User: What surface does this minibinder cover on its target, a YgjP-like metallopeptidase domain-containing protein from Eubacteriales?

Target: MKEKKHKDQLPTAALPKESSIQLGGTEISYLFRESSRAKNVNLKISLEKGLEVIVPFRYPLGNIEPLLREKEQWILQKLAMISHKAQQKKENSLEEKQAVSFLGKSYRLVTVFQQGSPVVELVGDKIIVILPQNHKDNIKQILEAWLKYQAREIILQRLEVARKELGIHYKQVFIKDQKTRWGSCSSQGNLNFNFRLVMAPLPVIDYLVAHELSHLIEMNHSKKFWSLVERICPKYKTHRRWLKEHGAELTL

Starting binder: SMLESIIRVGRILAKRFEKDLKAAEKEGTKEAFENLEKIRDRADEVMAELLSDYAKKIAKENGQ

The two are predicted to dock like this:
Amino acid sequence: MKEKKHKDQLPTAALPKESSIQLGGTEISYLFRESSRAKNVNLKISLEKGLEVIVPFRYPLGNIEPLLREKEQWILQKLAMISHKAQQKKENSLEEKQAVSFLGKSYRLVTVFQQGSPVVELVGDKIIVILPQNHKDNIKQILEAWLKYQAREIILQRLEVARKELGIHYKQVFIKDQKTRWGSCSSQGNLNFNFRLVMAPLPVIDYLVAHELSHLIEMNHSKKFWSLVERICPKYKTHRRWLKEHGAELTL
Amino acid sequence: SMLESIIRVGRILAKRFEKDLKAAEKEGTKEAFENLEKIRDRADEVMAELLSDYAKKIAKENGQ
Repeated sequence: MKEKKHKDQLPTAALPKESSIQLGGTEISYLFRESSRAKNVNLKISLEKGLEVIVPFRYPLGNIEPLLREKEQWILQKLAMISHKAQQKKENSLEEKQAVSFLGKSYRLVTVFQQGSPVVELVGDKIIVILPQNHKDNIKQILEAWLKYQAREIILQRLEVARKELGIHYKQVFIKDQKTRWGSCSSQGNLNFNFRLVMAPLPVIDYLVAHELSHLIEMNHSKKFWSLVERICPKYKTHRRWLKEHGAELTL
Repeated sequence: SMLESIIRVGRILAKRFEKDLKAAEKEGTKEAFENLEKIRDRADEVMAELLSDYAKKIAKENGQ
């Protein structure tokens, strides 16, 4: 009786991680990897990695190029869509826009490189960032930290005005980096606000403050809830519409 | 006010320029002093722009 374990225990294949193929007259680079969990070839397309080809262990490598050519139109369309989204994101970057929204106004970014801790100052229609040269790649993070500080200061001040009008109390306020919502109210009376809200006009901020405060009295978006909001913010419909139309623009 | 903000920026730029001067003196190279000159020129450019903006604001407010 013969032992048969050794042949099937070879090391991970030394296949190249990056390859290329001509599709539609364009040279397309792709990443290649094996997966012990894969039962079929998988094609993934993402912004970070582009085209990935994931194959089952010991998959015949000669079958990869015919498969990619078979899926040519899908691959080219997906890569074009991802490239288009990447270009839109780059066009909205701080380096290309050189502007920052704050309290509904657009401020031109002005940088000065000097030694010392980063400083952010508003002057007229400008936002002045003074920072050391070796922090130049951190300007977005510096501005985000500044916006979070401003958001806490402004939202707390607006909350005090609005809560007194309703005669109510909240427990704690949190300023968060949330992608899917502007604010929330927990059953325990904690209020959460997206820091990017501070980029919106002050009346829009006041609407969001009124919205979350009103949830301390009425959890549902009932007629009673909206009457509470309207008591604090009579023009709330205008500001709600503003957020719907412009909210996606409130980013660095 | 806008003027208070300009003064605050000016004080920061001046105070930090002193740090950059000391660093260039310690390094002592031609390149360090050329970089110091670029730092000064940028700070002067920014302050001139801010002061110009302020003068335009005041002129507009006075109906000029």

Model: It covers strands and connecting loops between target Arg108 and Ile130. The strands offer hydrophobic side chains, including Val112, Val123 and Ile130, alongside charged Arg108, Glu121 and Lys126, while Gln115 lies in a loop. Two helices of the 64-residue binder meet this surface. All structures and outcomes here come from computation, not from laboratory measurement.

User: The first trial is p.Leu50Trp, in helix 2, where the leucine rests against target Val123. What happens?

Model: It is predicted to bind far more weakly than the start. Tryptophan reaches target Ile128 as well as Val123, but binder Ile6 loses target Val123 and binder Val46 loses target Val112. The bulky ring probably disturbs how both helices sit.

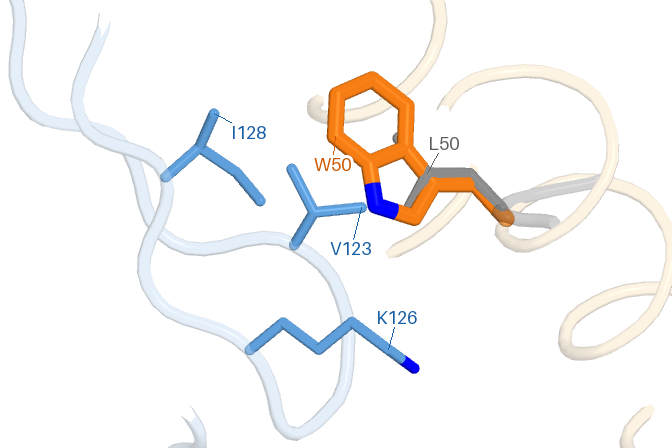
p.Leu50Trp near target Val123, Lys126 and Ile128, with the old binder overlaid on the new pose (old side chain gray, new orange, target residues blue). Dashes in these pictures mark polar contacts in a single prediction; the description keeps to bonds found in a majority of the models.

User: What about p.Val9Tyr, in helix 1, where the valine touches target Glu121?

Model: It scores far below the start. Tyrosine trades that contact for target Val112, Ile128 and Ile130, while binder Leu13 loses its hold on Val112 and Ile130. Despite some new packing elsewhere, the ring seems to crowd out a better-fitting neighbor.

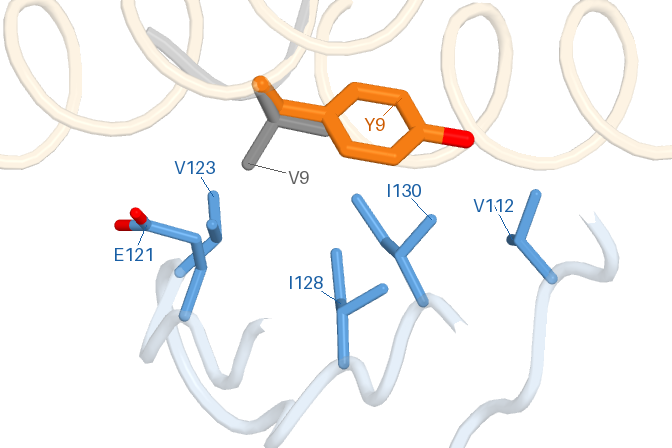
p.Val9Tyr with target Val112, Glu121, Val123, Ile128 and Ile130.

User: Binder Glu49, in helix 2, forms salt bridges with target Arg108 and Lys126. How does p.Glu49Asp fare?

Model: Predicted binding is about the same, so the start remains the running best. The shorter aspartate makes no lasting target contact, which suggests these bridges contribute little overall.

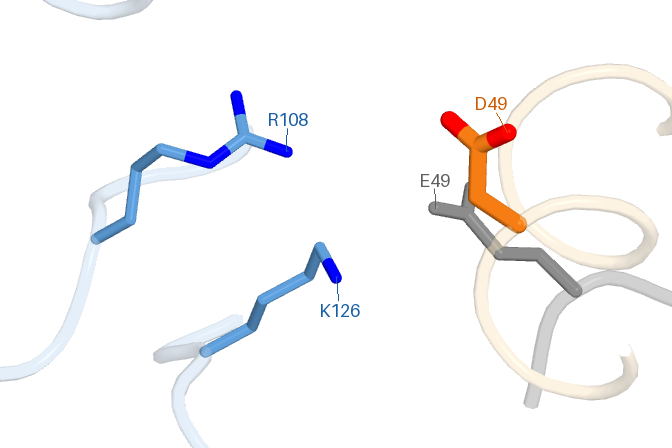
p.Glu49Asp with target Arg108 and Lys126.

User: A turn along, binder Asp53 pairs with target Lys126 but lies near the like charge of target Asp125. What does p.Asp53Asn do?

Model: The predicted effect is negative. Asparagine only grazes those residues. Losing the attraction to the lysine apparently costs more than relieving the repulsion gains.

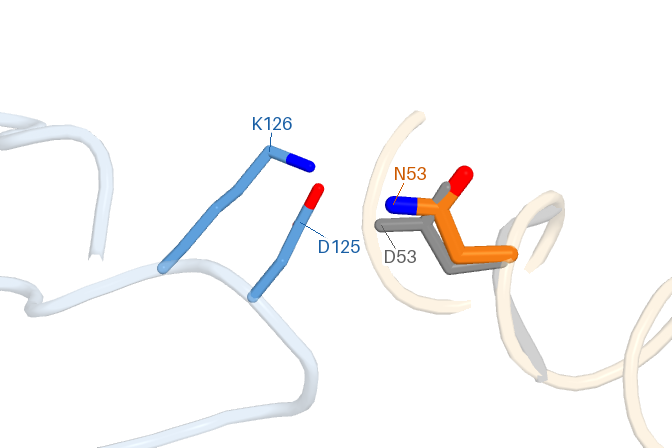
p.Asp53Asn near target Asp125 and Lys126, with the old binder overlaid on the new pose.

User: In helix 1, Leu13 lies against target Val112 and Ile130 and makes a backbone hydrogen bond to target Gln114. What about p.Leu13Tyr?

Model: It is a far poorer predicted binder. The tyrosine cannot be placed reliably, so its contacts offer no explanation. A large ring with a polar tip may simply not fit here.

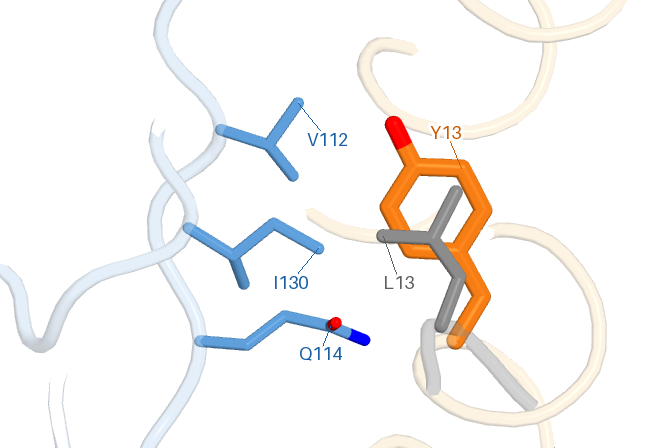
p.Leu13Tyr with target Val112, Gln114 and Ile130.

User: Farther along helix 1, Ala23 just brushes target Gln115. How does p.Ala23Leu compare?

Model: It scores about level with the start and is not kept. Leucine does settle against Gln115, but that extra contact appears to be worth little.

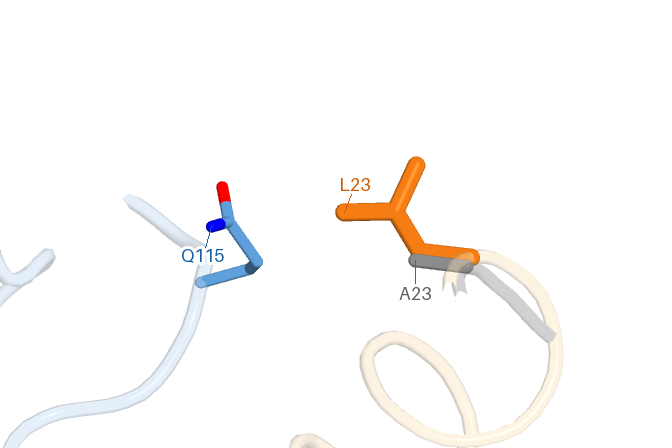
p.Ala23Leu with target Gln115.

User: And p.Ala23Glu, replacing the same alanine beside target Gln115?

Model: The predicted effect is neutral. Glutamate hardly reaches the glutamine. With hydrophobic and charged replacements both tolerated, this position probably lies at the margin of the interface.

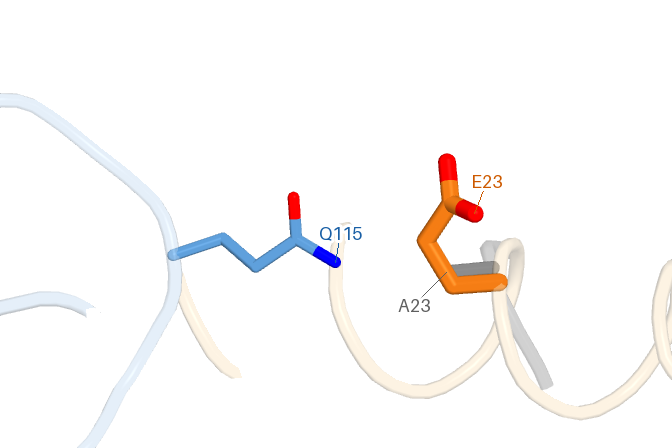
p.Ala23Glu with target Gln115.

User: Arg16, in helix 1, leans on target Gln114 and Gly116 and hydrogen-bonds to the backbone of target Ser117. What comes of p.Arg16Glu?

Model: It is predicted to bind more weakly. Glutamate retains only the Gln114 contact, although binder Ile12 gains target Val119. A plausible reason is that glutamate cannot donate a hydrogen bond to the target's backbone carbonyls.

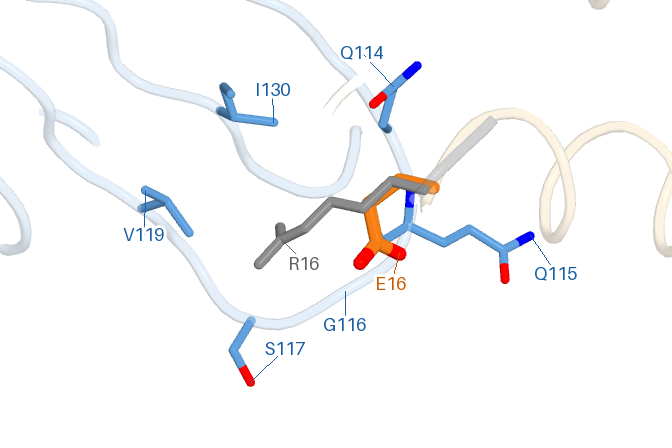
p.Arg16Glu with target Gln114, Gln115, Gly116 and Ser117.

User: What about p.Ile6Val, where the helix 1 isoleucine meets target Val123?

Model: Predicted binding is essentially unchanged. The smaller valine only skims Val123, and binder Ser5 loses its hydrogen bond to the backbone of target Leu122. Neither interaction seems decisive.

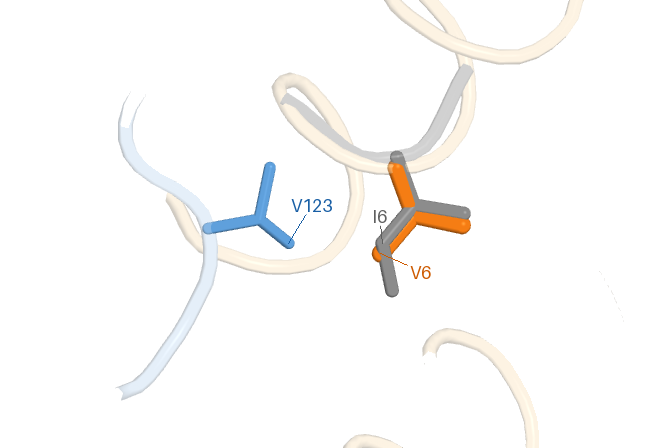
p.Ile6Val near target Val123, with the old binder overlaid on the new pose.

User: Back at binder Leu13, which contacts target Val112 and Ile130, how does p.Leu13Gln do?

Model: It scores below the start, which is still the running best. Glutamine keeps the backbone hydrogen bond to target Gln114 and rests against that residue, but leaves the hydrophobic pair. Binder Met2 gains target Val123 and binder Asp20 gains target Gln114, apparently too little to replace leucine's nonpolar fit.

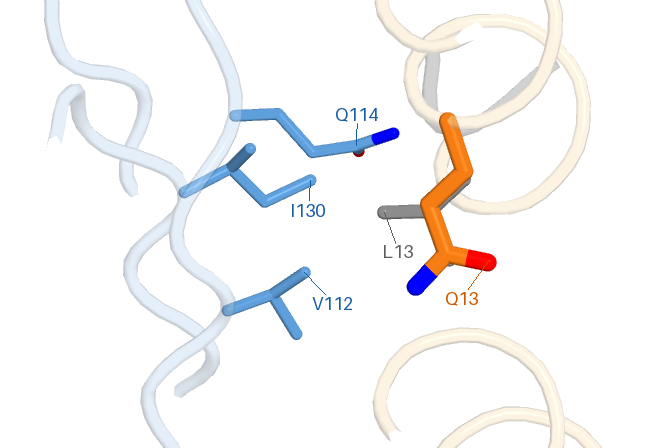
p.Leu13Gln with target Val112, Gln114 and Ile130.

User: Lys19, in helix 1, has no consistent contact with the target. What does p.Lys19Met do?

Model: It is predicted to bind more tightly and becomes the running best. Methionine lies against target Gln115, and binder Asp20 gains a hydrogen bond to that residue, though binder Ser5 loses its bond to target Leu122. A flexible, uncharged chain probably suits the glutamine's surface and may help steady this loop.

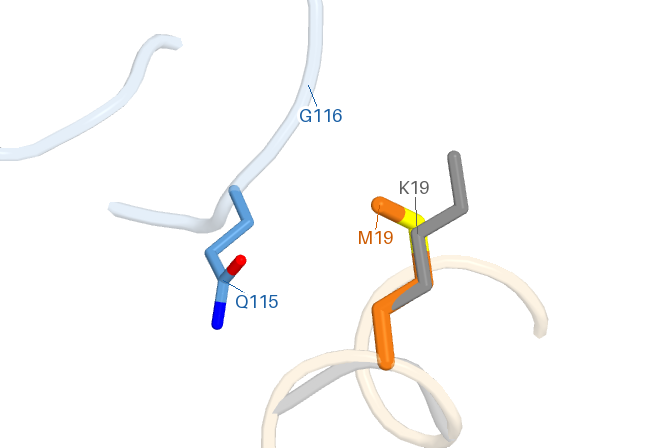
p.Lys19Met near target Gln115 and Gly116, with the old binder overlaid on the new pose.

User: In that design, binder Arg16 touches target Gln114 and Gly116 and hydrogen-bonds to the backbones of Gln115 and Ser117. What about adding p.Arg16Asn?

Model: The result is a better predicted binder, so the running best now carries both mutations. Asparagine nestles against target Gln114 and Gln115 and keeps the bond to the Gln115 backbone. Binder Ser5 regains its bond and Ile12 reaches target Val119, while binder Arg8 loses its packing against target Glu121 and Asp20 gives up its newly gained bond. Unlike glutamate, asparagine remains a hydrogen-bond donor, and it may fit the loop more neatly than arginine.

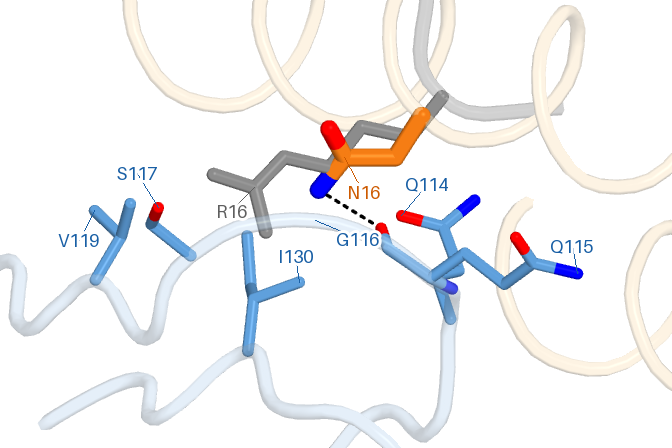
p.Arg16Asn with target Gln114, Gln115, Gly116 and Ser117.

User: Ile7, in helix 1, makes no lasting target contact. How does p.Ile7Glu fare?

Model: It scores level with the running best and is not carried forward. Binder Ser5 slips off target Val123, and glutamate finds no steady partner, probably because this position points away from the target.

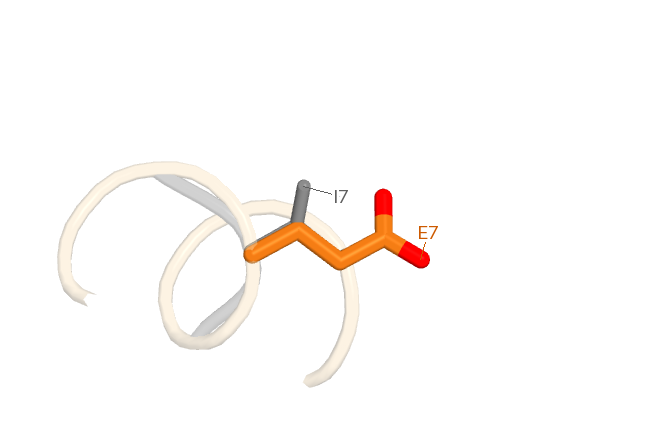
p.Ile7Glu, with no target residue near enough to draw.

User: Ser5, in helix 1, touches target Val123 and hydrogen-bonds to the Leu122 backbone. What about p.Ser5Thr?

Model: Predicted binding hardly changes. Threonine keeps the Val123 contact without the hydrogen bond, again suggesting that bond is dispensable. Binder Leu50 gains target Ile128, while binder Met2 loses target Gly124.

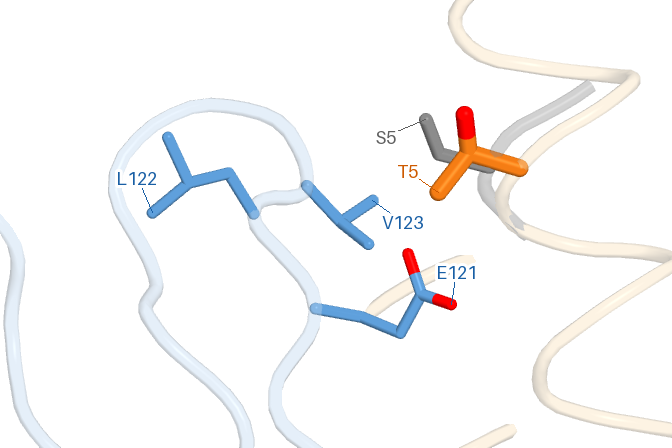
p.Ser5Thr with target Glu121, Leu122 and Val123.

User: What happens with p.Leu50Met, at the helix 2 leucine that rests on target Val123?

Model: The predicted effect is neutral, and leucine stays. Methionine contacts target Val123 and Ile128, while binder Ser5 loses Val123 and binder Glu49 loses its bridge to target Lys126. Tryptophan reaches the same hydrophobic pair, so methionine is probably tolerated because it is slimmer and more flexible.

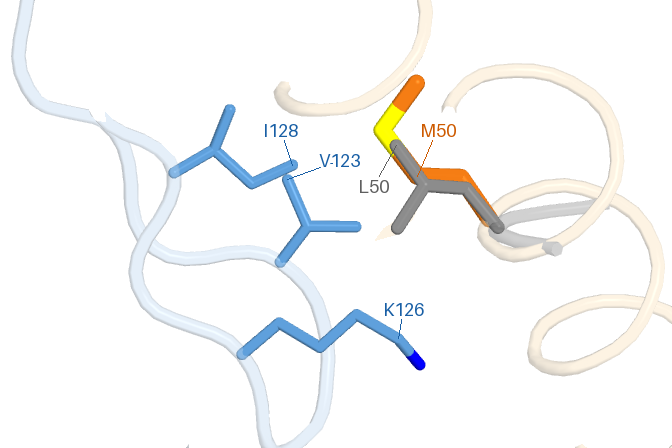
p.Leu50Met with target Val123, Lys126 and Ile128.

User: Asp20, in helix 1, sits against target Gln114 and Gln115 and hydrogen-bonds to the latter's backbone. What does p.Asp20Ser do?

Model: It is predicted to bind more weakly than the running best. Serine preserves the hydrogen bond but loses the packing against both glutamines, so it is likely too small to cover this surface.

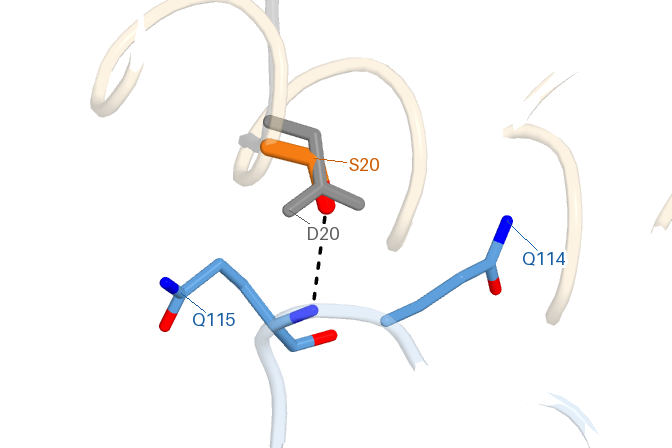
p.Asp20Ser with target Gln114 and Gln115.

User: Its binder neighbor Leu21 has no stable target contact. How about p.Leu21Tyr?

Model: It scores about the same as the running best. Tyrosine also fails to engage the target, and binder Ser5 loses touch with target Val123. The ring presumably finds room outside the interface.

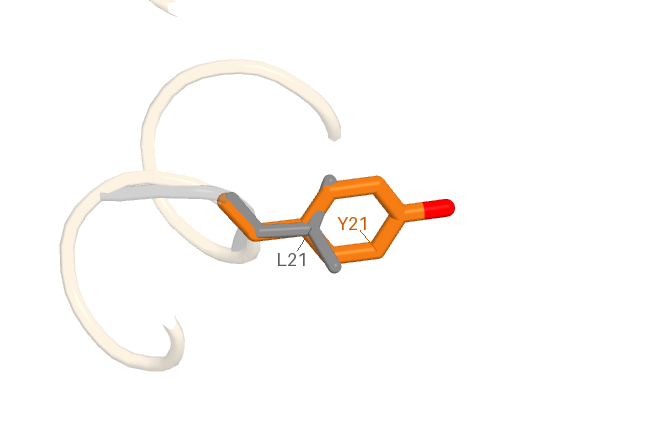
p.Leu21Tyr, with no target residue near enough to draw.

User: And p.Glu49Gln, at the binder glutamate that bridges to target Arg108 and Lys126?

Model: Predicted binding is much the same, and the running best stands. Glutamine forms neither bridge and only brushes Lys126. As with aspartate, this suggests that the charge pairs at this position are optional.

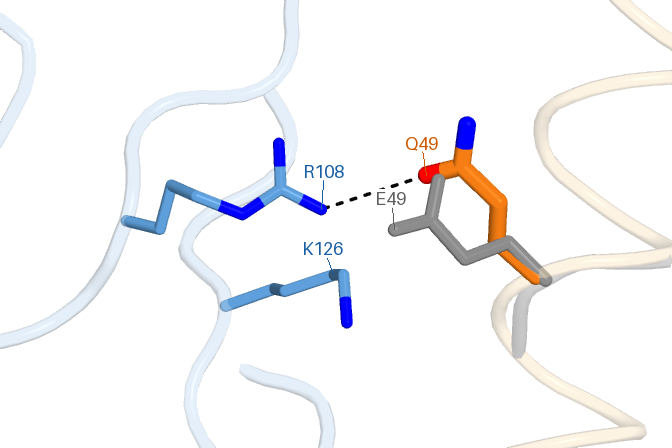
p.Glu49Gln with target Arg108 and Lys126.

User: Which design is best overall?

Model: It is p.Arg16Asn/p.Lys19Met, which scores far above the start and has a confidently modelled interface.

Final binder: SMLESIIRVGRILAKNFEMDLKAAEKEGTKEAFENLEKIRDRADEVMAELLSDYAKKIAKENGQ

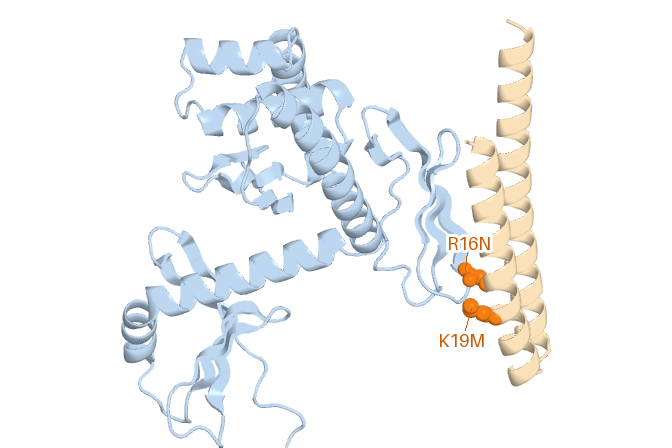
The whole final complex, with the target pale blue, the binder pale orange and the side chains of p.Arg16Asn/p.Lys19Met as orange spheres.

User: What does this target want from a binder?

Model: Over the target's strands, the predictions favor modest, nonaromatic hydrophobic side chains: binder Val9, Leu13 against target Val112 and Ile130, and leucine or methionine at binder position 50 against target Val123. Around target Gln114 and Gln115, they favor close coverage by the binder, with a compact hydrogen-bond donor in Asn16, a flexible nonpolar chain in Met19, and Asp20 rather than serine. They also favor a negative charge at binder position 53, facing target Lys126.

Binder positions 5, 6, 7, 21, 23 and 49 tolerate the substitutions tried. Binder Met2, Arg8, Ile12, Arg42 and Val46 contact the target too, but their importance is untested. The predictions argue most strongly against large aromatic rings at binder positions 9, 13 and 50, and also against glutamine at 13, glutamate at 16, serine at 20 and asparagine at 53.